# Substitutions in a minibinder against a putative pre-16S rRNA nuclease

The target was a putative pre-16S rRNA nuclease from unclassified Candidatus Margulisiibacteriota.

Target sequence: MNRLLGIDYGEKRIGVALSDPLQIIASPFKVVANDNKAISEIKEIIKEYDVSEIVVGRPINLKGAETASTIKAREFKEKLEQEISLPIAFWDERLSTKSANNALLEGNVSRGKRKQLVDKIAAVFILQSYMDCRKRK

Starting binder sequence: MSREEAVRRREANMEFLAQLLVASLIKDKQERREKFARIFAESKDVDPEYARRYLRAYEEDEEGFVRKMARLV

The predicted pose of the binder on its target:
Amino acid sequence: MNRLLGIDYGEKRIGVALSDPLQIIASPFKVVANDNKAISEIKEIIKEYDVSEIVVGRPINLKGAETASTIKAREFKEKLEQEISLPIAFWDERLSTKSANNALLEGNVSRGKRKQLVDKIAAVFILQSYMDCRKRK
Amino acid sequence: MSREEAVRRREANMEFLAQLLVASLIKDKQERREKFARIFAESKDVDPEYARRYLRAYEEDEEGFVRKMARLV
């Protein structure tokens, strides 16, 4: 079985998570700078780790409505589709990162590291939610 | 499960992972073990299957789990 790749799209940074080859658990992987090399970097990850499907988070607010972030994430998904032939899912997420950020604060994690960790953690839960829902069906 | 309950579950899961990452940075082995034990014991709002996956990984290879989590920070 091949790995799944999860994406938390942001205007400055893209959080990336990978599943294990059995697609049971998502783990934080890296943060990719959101610049003109981002898609090529993702393509390198796909090749190196034998990724078979991509999940891009559809960031909706806690009440379930689309936001400006949703539009940007959809545009990014469309760019990926132009360059990558793998299936790319757009998966609803309602994420509040306050509790995770507070846990990192209590652990004395620096502000810069907290931003990167939160991005990776968000990508994990986008991917994990997708995998868990797919298995229940 | 209501939308609000699903959001709380995801927030709890994210907090749980953040707590594990922070705990992996504790240098004193005994303090680290106590912190992990507390995190796992207090994970009632976390998806039970999600929590069990991490607990099993920790129990199977404590030092390997700690190294893997620390590298992600």

All structures and effects on binding were estimated by computation, and none was measured.

## V7R

The first candidate carried V7R, at a site on the binder's first helix with no steady target contact. It was predicted to bind about as strongly as the starting design, which remained the working design. The arginine also found no lasting partner.

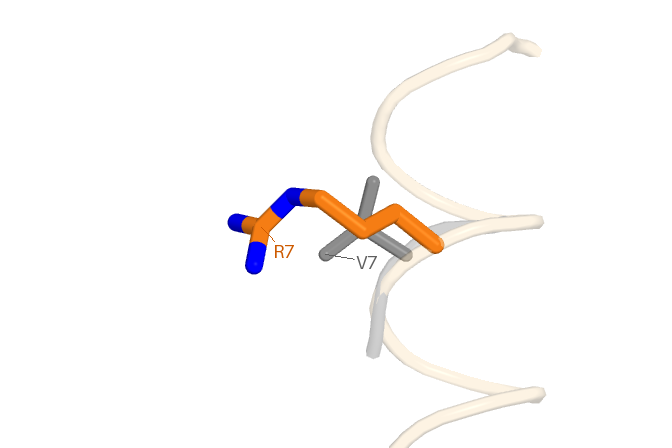
V7R, with the old binder overlaid on the new pose, the old side chain gray and the new one orange; target residues, blue in close-ups, lie too far away to appear. Throughout, dashed lines are the polar contacts of just the one model drawn; the discussion ignores those that don't recur across predictions.

## Y54M, L72V and V73I

Binder Y54, on the third helix, lay against target I25. In the tail, L72 touched target P28 and made a backbone hydrogen bond to K120, while V73 grazed target K113 and L117. Where Y54M, L72V and V73I were made, predicted affinity slipped. No reliable pose emerged to explain the loss.

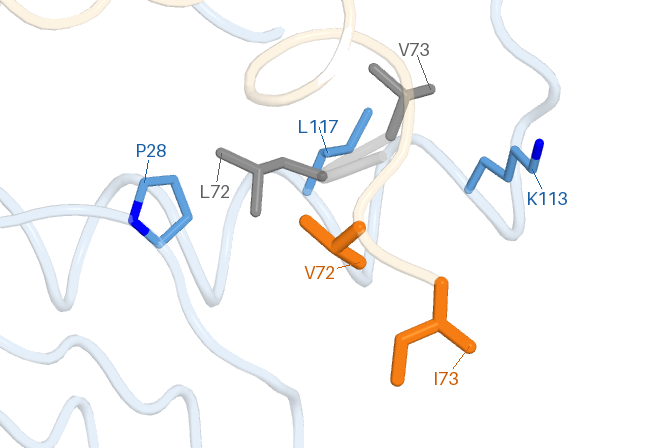
L72V and V73I overlaid on the earlier pose, with target P28, K113 and L117.

## A18V

Binder A18, on the first helix, nestled against target A100 and L104. When A18V was introduced, the predicted verdict was impairment. The complex could not be modelled with confidence, but a branched side chain may have been too bulky for so close an approach.

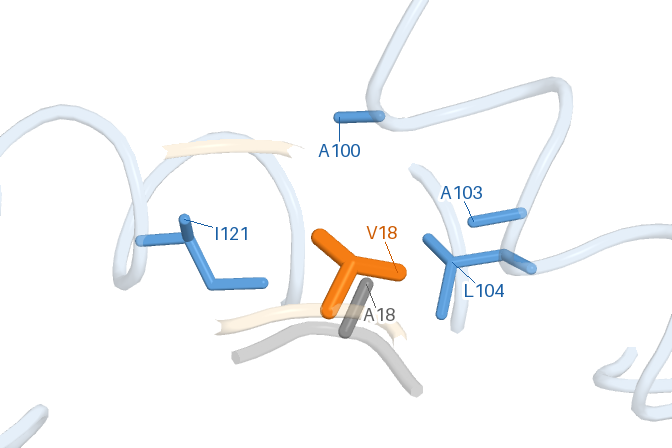
A18V with target A100, A103, L104 and I121.

## R10N

Binder R10 placed its positive charge near that of target R94. Through R10N, predicted affinity rose, and the candidate became the working design. The asparagine touched target L95, and binder E11 gained a hydrogen bond to the backbone of target S99. Relief of charge repulsion was the likely cause.

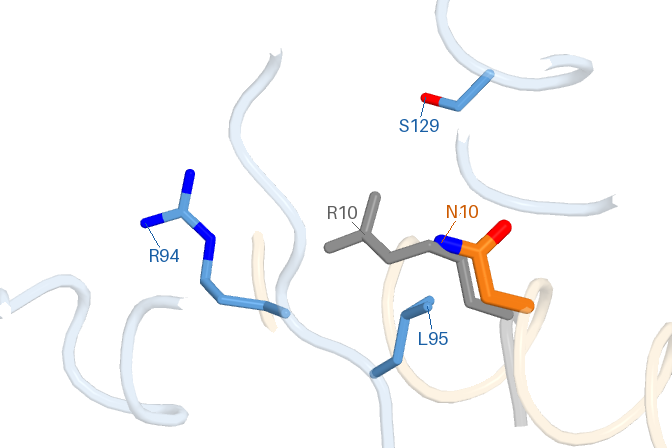
R10N with target R94, L95 and S129.

## N13T, E49I and R71G

Binder N13 rested on target F125, whereas E49 in the third helix and R71 in the tail had no steady partners. The N13T, E49I and R71G variant gained greatly in predicted affinity and was carried forward. T13 still met target F125, I49 brushed target R136, and G71 brushed target P28 and F29. Binder N10 now touched target F125 and hydrogen-bonded to the backbone of R94. The first helix may have seated better, but no single substitution could be credited.

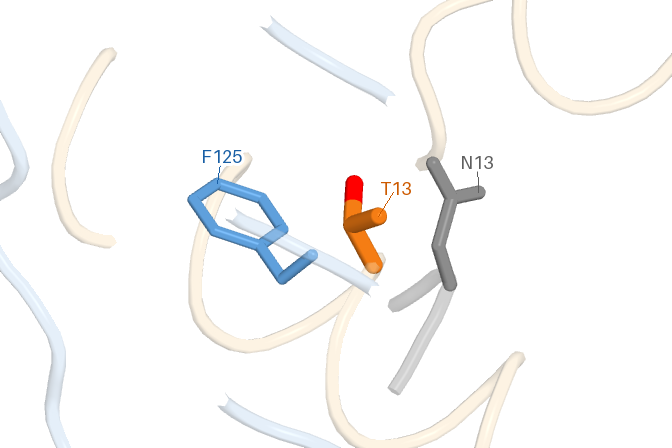
N13T with target F125.

## M14L

The next candidate carried M14L, replacing a methionine surrounded by target L95, A100, I121, A122 and F125. It was predicted to bind more weakly than the working design. Leucine reached target T97 but lost A100 and A122, suggesting that a flexible, unbranched chain filled this hydrophobic pocket better.

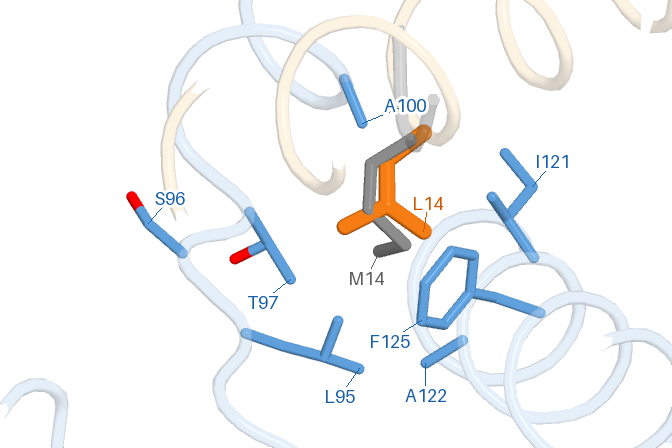
M14L with target L95, T97, A100, I121, A122 and F125.

## I49K and R53H

Binder I49 grazed target R136, while R53 lay along target I24 and I25 and formed a salt bridge with D132. Where I49K and R53H were made, predicted affinity was roughly preserved, and the working design stayed unchanged. In a shifted pose, H53 kept only target I25, but K49 touched target Q128 and took over the bridge to D132. One positive charge may have compensated for the other.

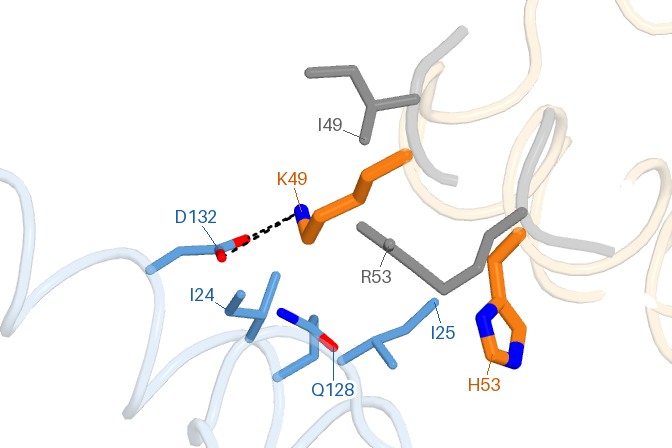
I49K and R53H with target I24, I25, Q128 and D132, the old binder overlaid on the new pose.

## V7R, M14L and L17V

Binder V7 by now touched target L62, M14 filled its pocket, and L17 covered target I121, V124 and F125. When V7R, M14L and L17V were introduced, the prediction was severe impairment, with no dependable pose. M14L had been unfavorable alone, and shortening residue 17 may have further weakened the same hydrophobic patch.

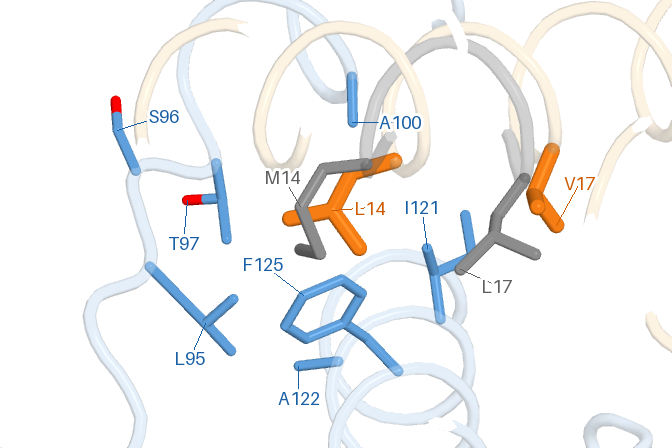
M14L and L17V with target L95, A100, I121, A122 and F125.

## Y50V and R53Y

Binder Y50 leaned on target Q128, and R53 touched target I24 and I25 while pairing with D132. With Y50V and R53Y, predicted affinity fell sharply. Both new residues met target I25, and V50 retained Q128. This time nothing replaced the salt bridge, and binder D47 came near the like charge of target D132, which probably contributed to the loss.

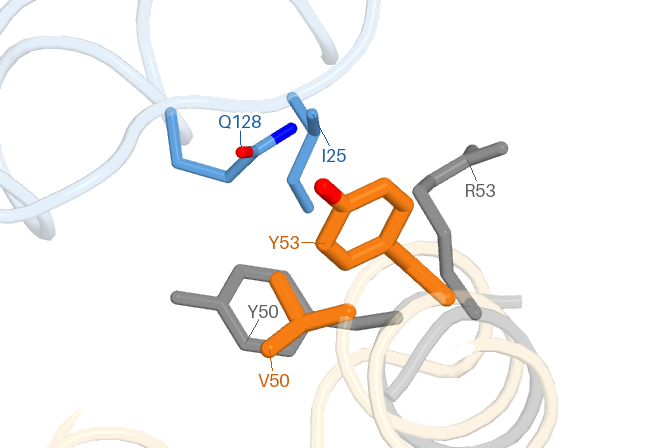
Y50V and R53Y with target I25 and Q128, the old binder overlaid on the new pose.

## Y54L and M69Y

Binder Y54 lay against target I25 and Q128, hydrogen-bonding to Q128 and the backbone of A26. M69, on the binder's fourth helix, touched target P28. The Y54L and M69Y variant lost much of its predicted affinity. L54 only skimmed target I25, and Y69 only skimmed P28. Leucine lacks tyrosine's reach and hydroxyl, a plausible explanation, although M69Y may have shared the responsibility.

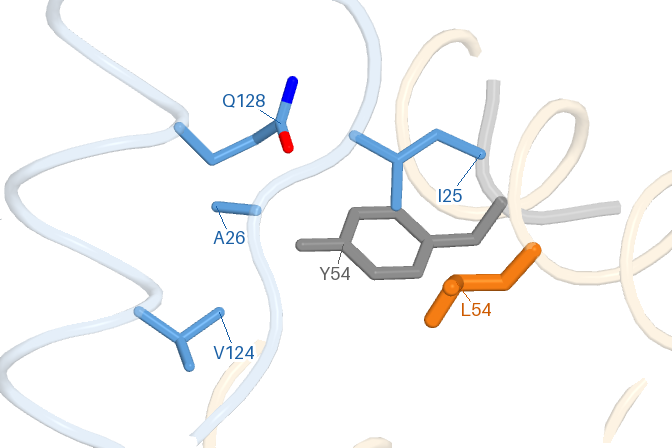
Y54L with target I25, A26, V124 and Q128.

## Y50H and Y54W

This candidate combined Y50H and Y54W, replacing both binder tyrosines that met target Q128. It was predicted to bind far more weakly than the working design. H50 hydrogen-bonded to target D132, and W54 still touched target I25 and Q128, but the hydrogen bonds of Y54 were gone. Aromatic bulk apparently could not stand in for a well-placed hydroxyl, though neither substitution was tested alone.

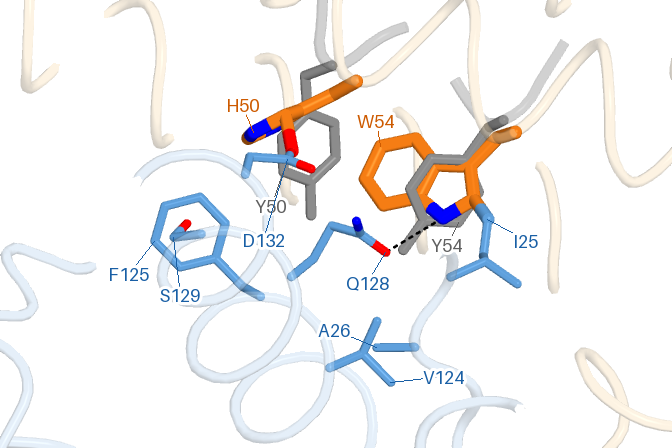
Y50H and Y54W with target I25, A26, Q128 and D132.

## R3L, L17S and K68I

Binder R3 grazed target L62, K63 and R94, K68 grazed target D20, S27 and P28, and L17 covered target I121, V124 and F125. Where R3L, L17S and K68I were made, predicted affinity dropped steeply. L3 and I68 had no steady partners, and S17 retained only target I121. A small polar residue on that hydrophobic surface was the likeliest liability.

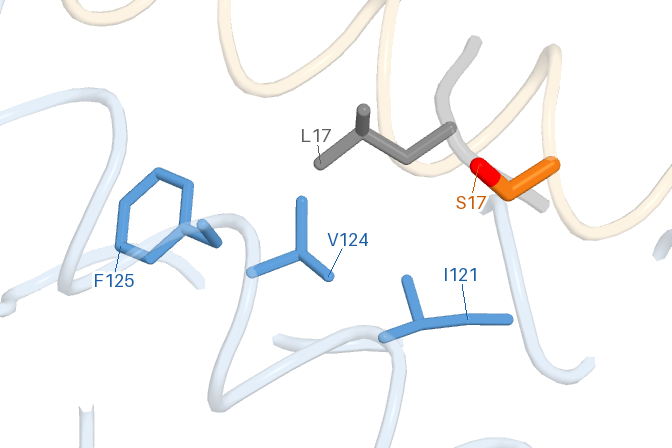
L17S with target I121, V124 and F125.

## A18G

Binder A18 still sat against target A100 and L104. When A18G was introduced, binding was predicted to suffer. Glycine made only glancing contact with target A103, L104 and I121, and it also tends to destabilize helices. Taken with A18V, this suggested a space suited to a single methyl group.

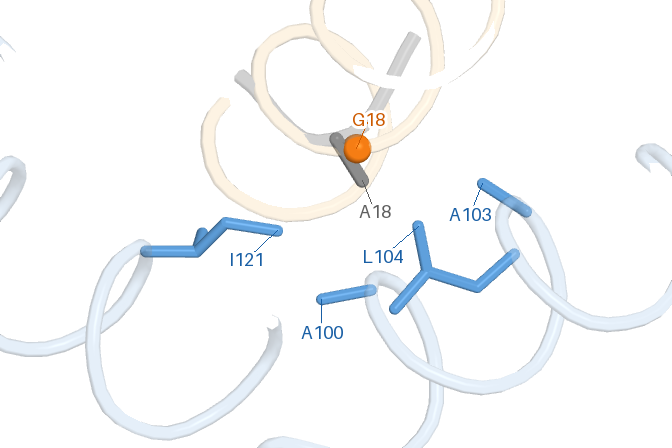
A18G with target A100, A103, L104 and I121.

## L17I, Y54L and A57K

Binder L17 covered target I121, V124 and F125, Y54 hydrogen-bonded to target A26 and Q128, and A57, on the third helix, touched target I25. Through L17I, Y54L and A57K, predicted affinity fell markedly. The pose shifted, I17 lost target F125, and neither L54 nor K57 held a steady contact. Both contacting helices seemed to have loosened.

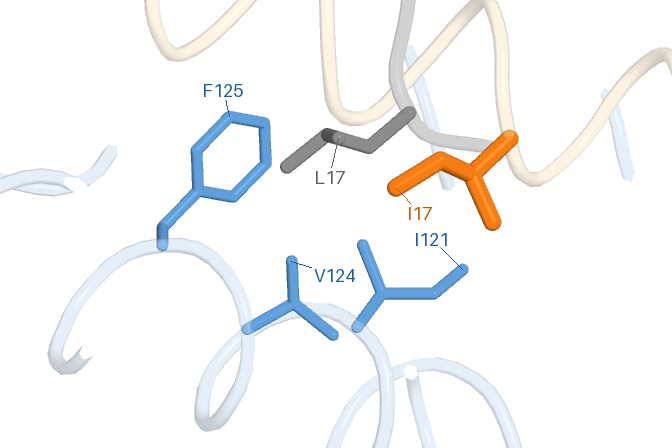
L17I with target I121, V124 and F125.

## V22A and K68W

Binder V22, on the first helix, met target L104 and G107, while K68 grazed target D20, S27 and P28. The V22A and K68W variant suffered a large loss of predicted affinity. A22 kept only target L104, W68 found no partner, and binder M14 lost target A100. Reduced packing may have mattered, but these modest changes did not fully explain the result.

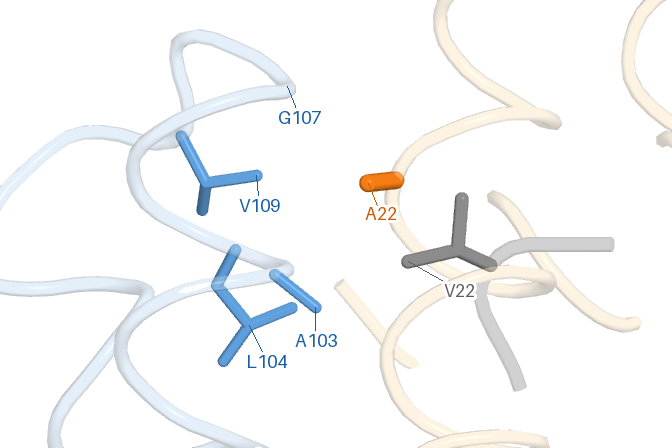
V22A with target A103, L104, G107 and V109.

## L17F and V73Q

This candidate paired L17F, over target I121, V124 and F125, with V73Q, whose valine now touched target F29 and Y49. It was predicted to bind more strongly and became the working design. F17 gave up target I121 but spanned V124, F125 and Q128, while Q73 retained target F29. The broad ring probably covered this surface better than valine, serine or isoleucine could, although position 17 was never changed alone.

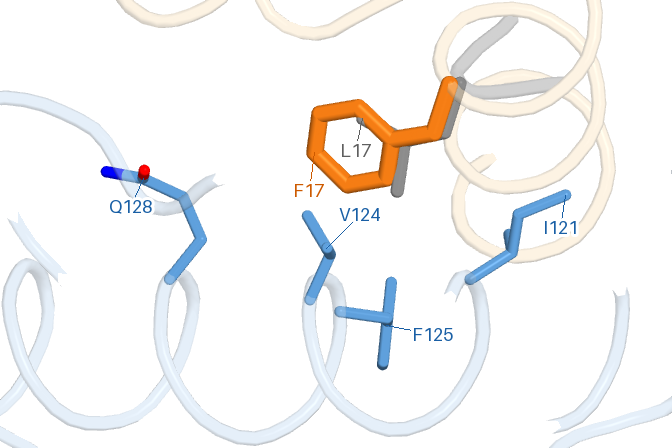
L17F with target I121, V124, F125 and Q128.

## D47S and Y50M

Binder D47, in a loop, had no steady contact, while Y50 now touched target Q128 and D132 and hydrogen-bonded to the latter. Where D47S and Y50M were made, predicted affinity climbed, and both were retained. M50 kept both partners without the hydrogen bond, and S47 remained unengaged. Methionine may have fitted more easily, or removing a negative charge that had approached target D132 in other candidates may have helped.

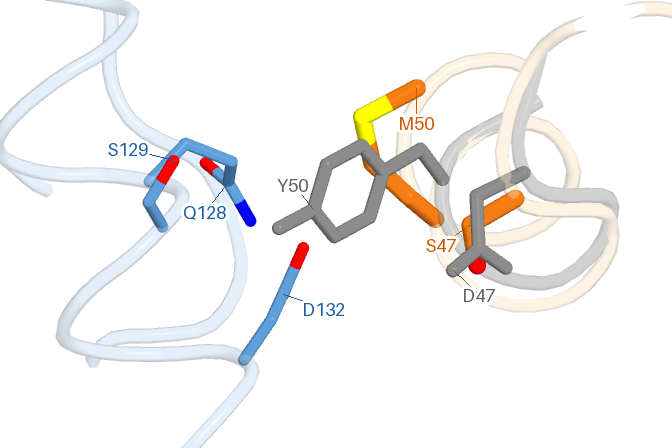
D47S and Y50M with target Q128, S129 and D132.

## The final design and the target's preferences

The best design overall carried R10N, N13T, F17 in place of L17, D47S, E49I, Y50M, R71G and V73Q. Its interface was modelled with confidence, and it was predicted to bind far more strongly than the starting design.

Final sequence: MSREEAVRRNEATMEFFAQLLVASLIKDKQERREKFARIFAESKDVSPIMARRYLRAYEEDEEGFVRKMAGLQ

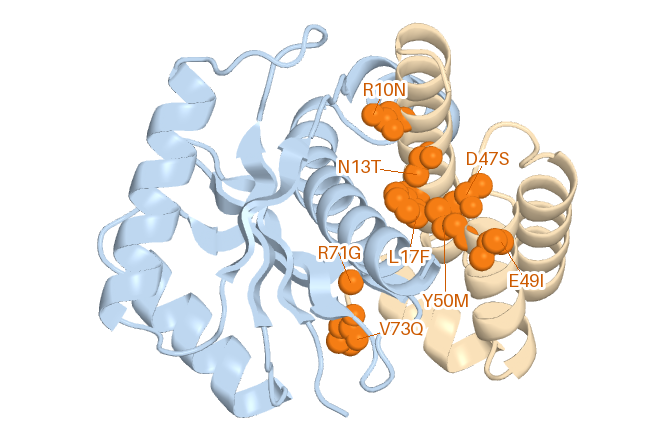
The final complex, with the target pale blue, the binder pale orange and side chains that differ from the start as orange spheres.

On the binder's first helix, the predictions favored a hydrophobic face matched in shape to the target: methionine at 14 in the pocket between target L95, A100, I121, A122 and F125, and alanine at 18 against target A100 and L104. Combined substitutions also pointed to phenylalanine at 17, over target V124 and F125, and valine at 22. Beside this face, neutral asparagine at 10 suited target R94, and binder E11 hydrogen-bonded to target S96 and S99.

On the third helix, the evidence came entirely from combinations. It favored tyrosine at 54, bonding to target A26 and Q128, a positive residue within reach of target D132, and methionine at 50 alongside serine at 47. The predictions argued against positive charge beside target R94, an unreplaced loss of the salt bridge to D132, small or beta-branched residues at binder position 17, and disturbing binder M14, A18 or Y54.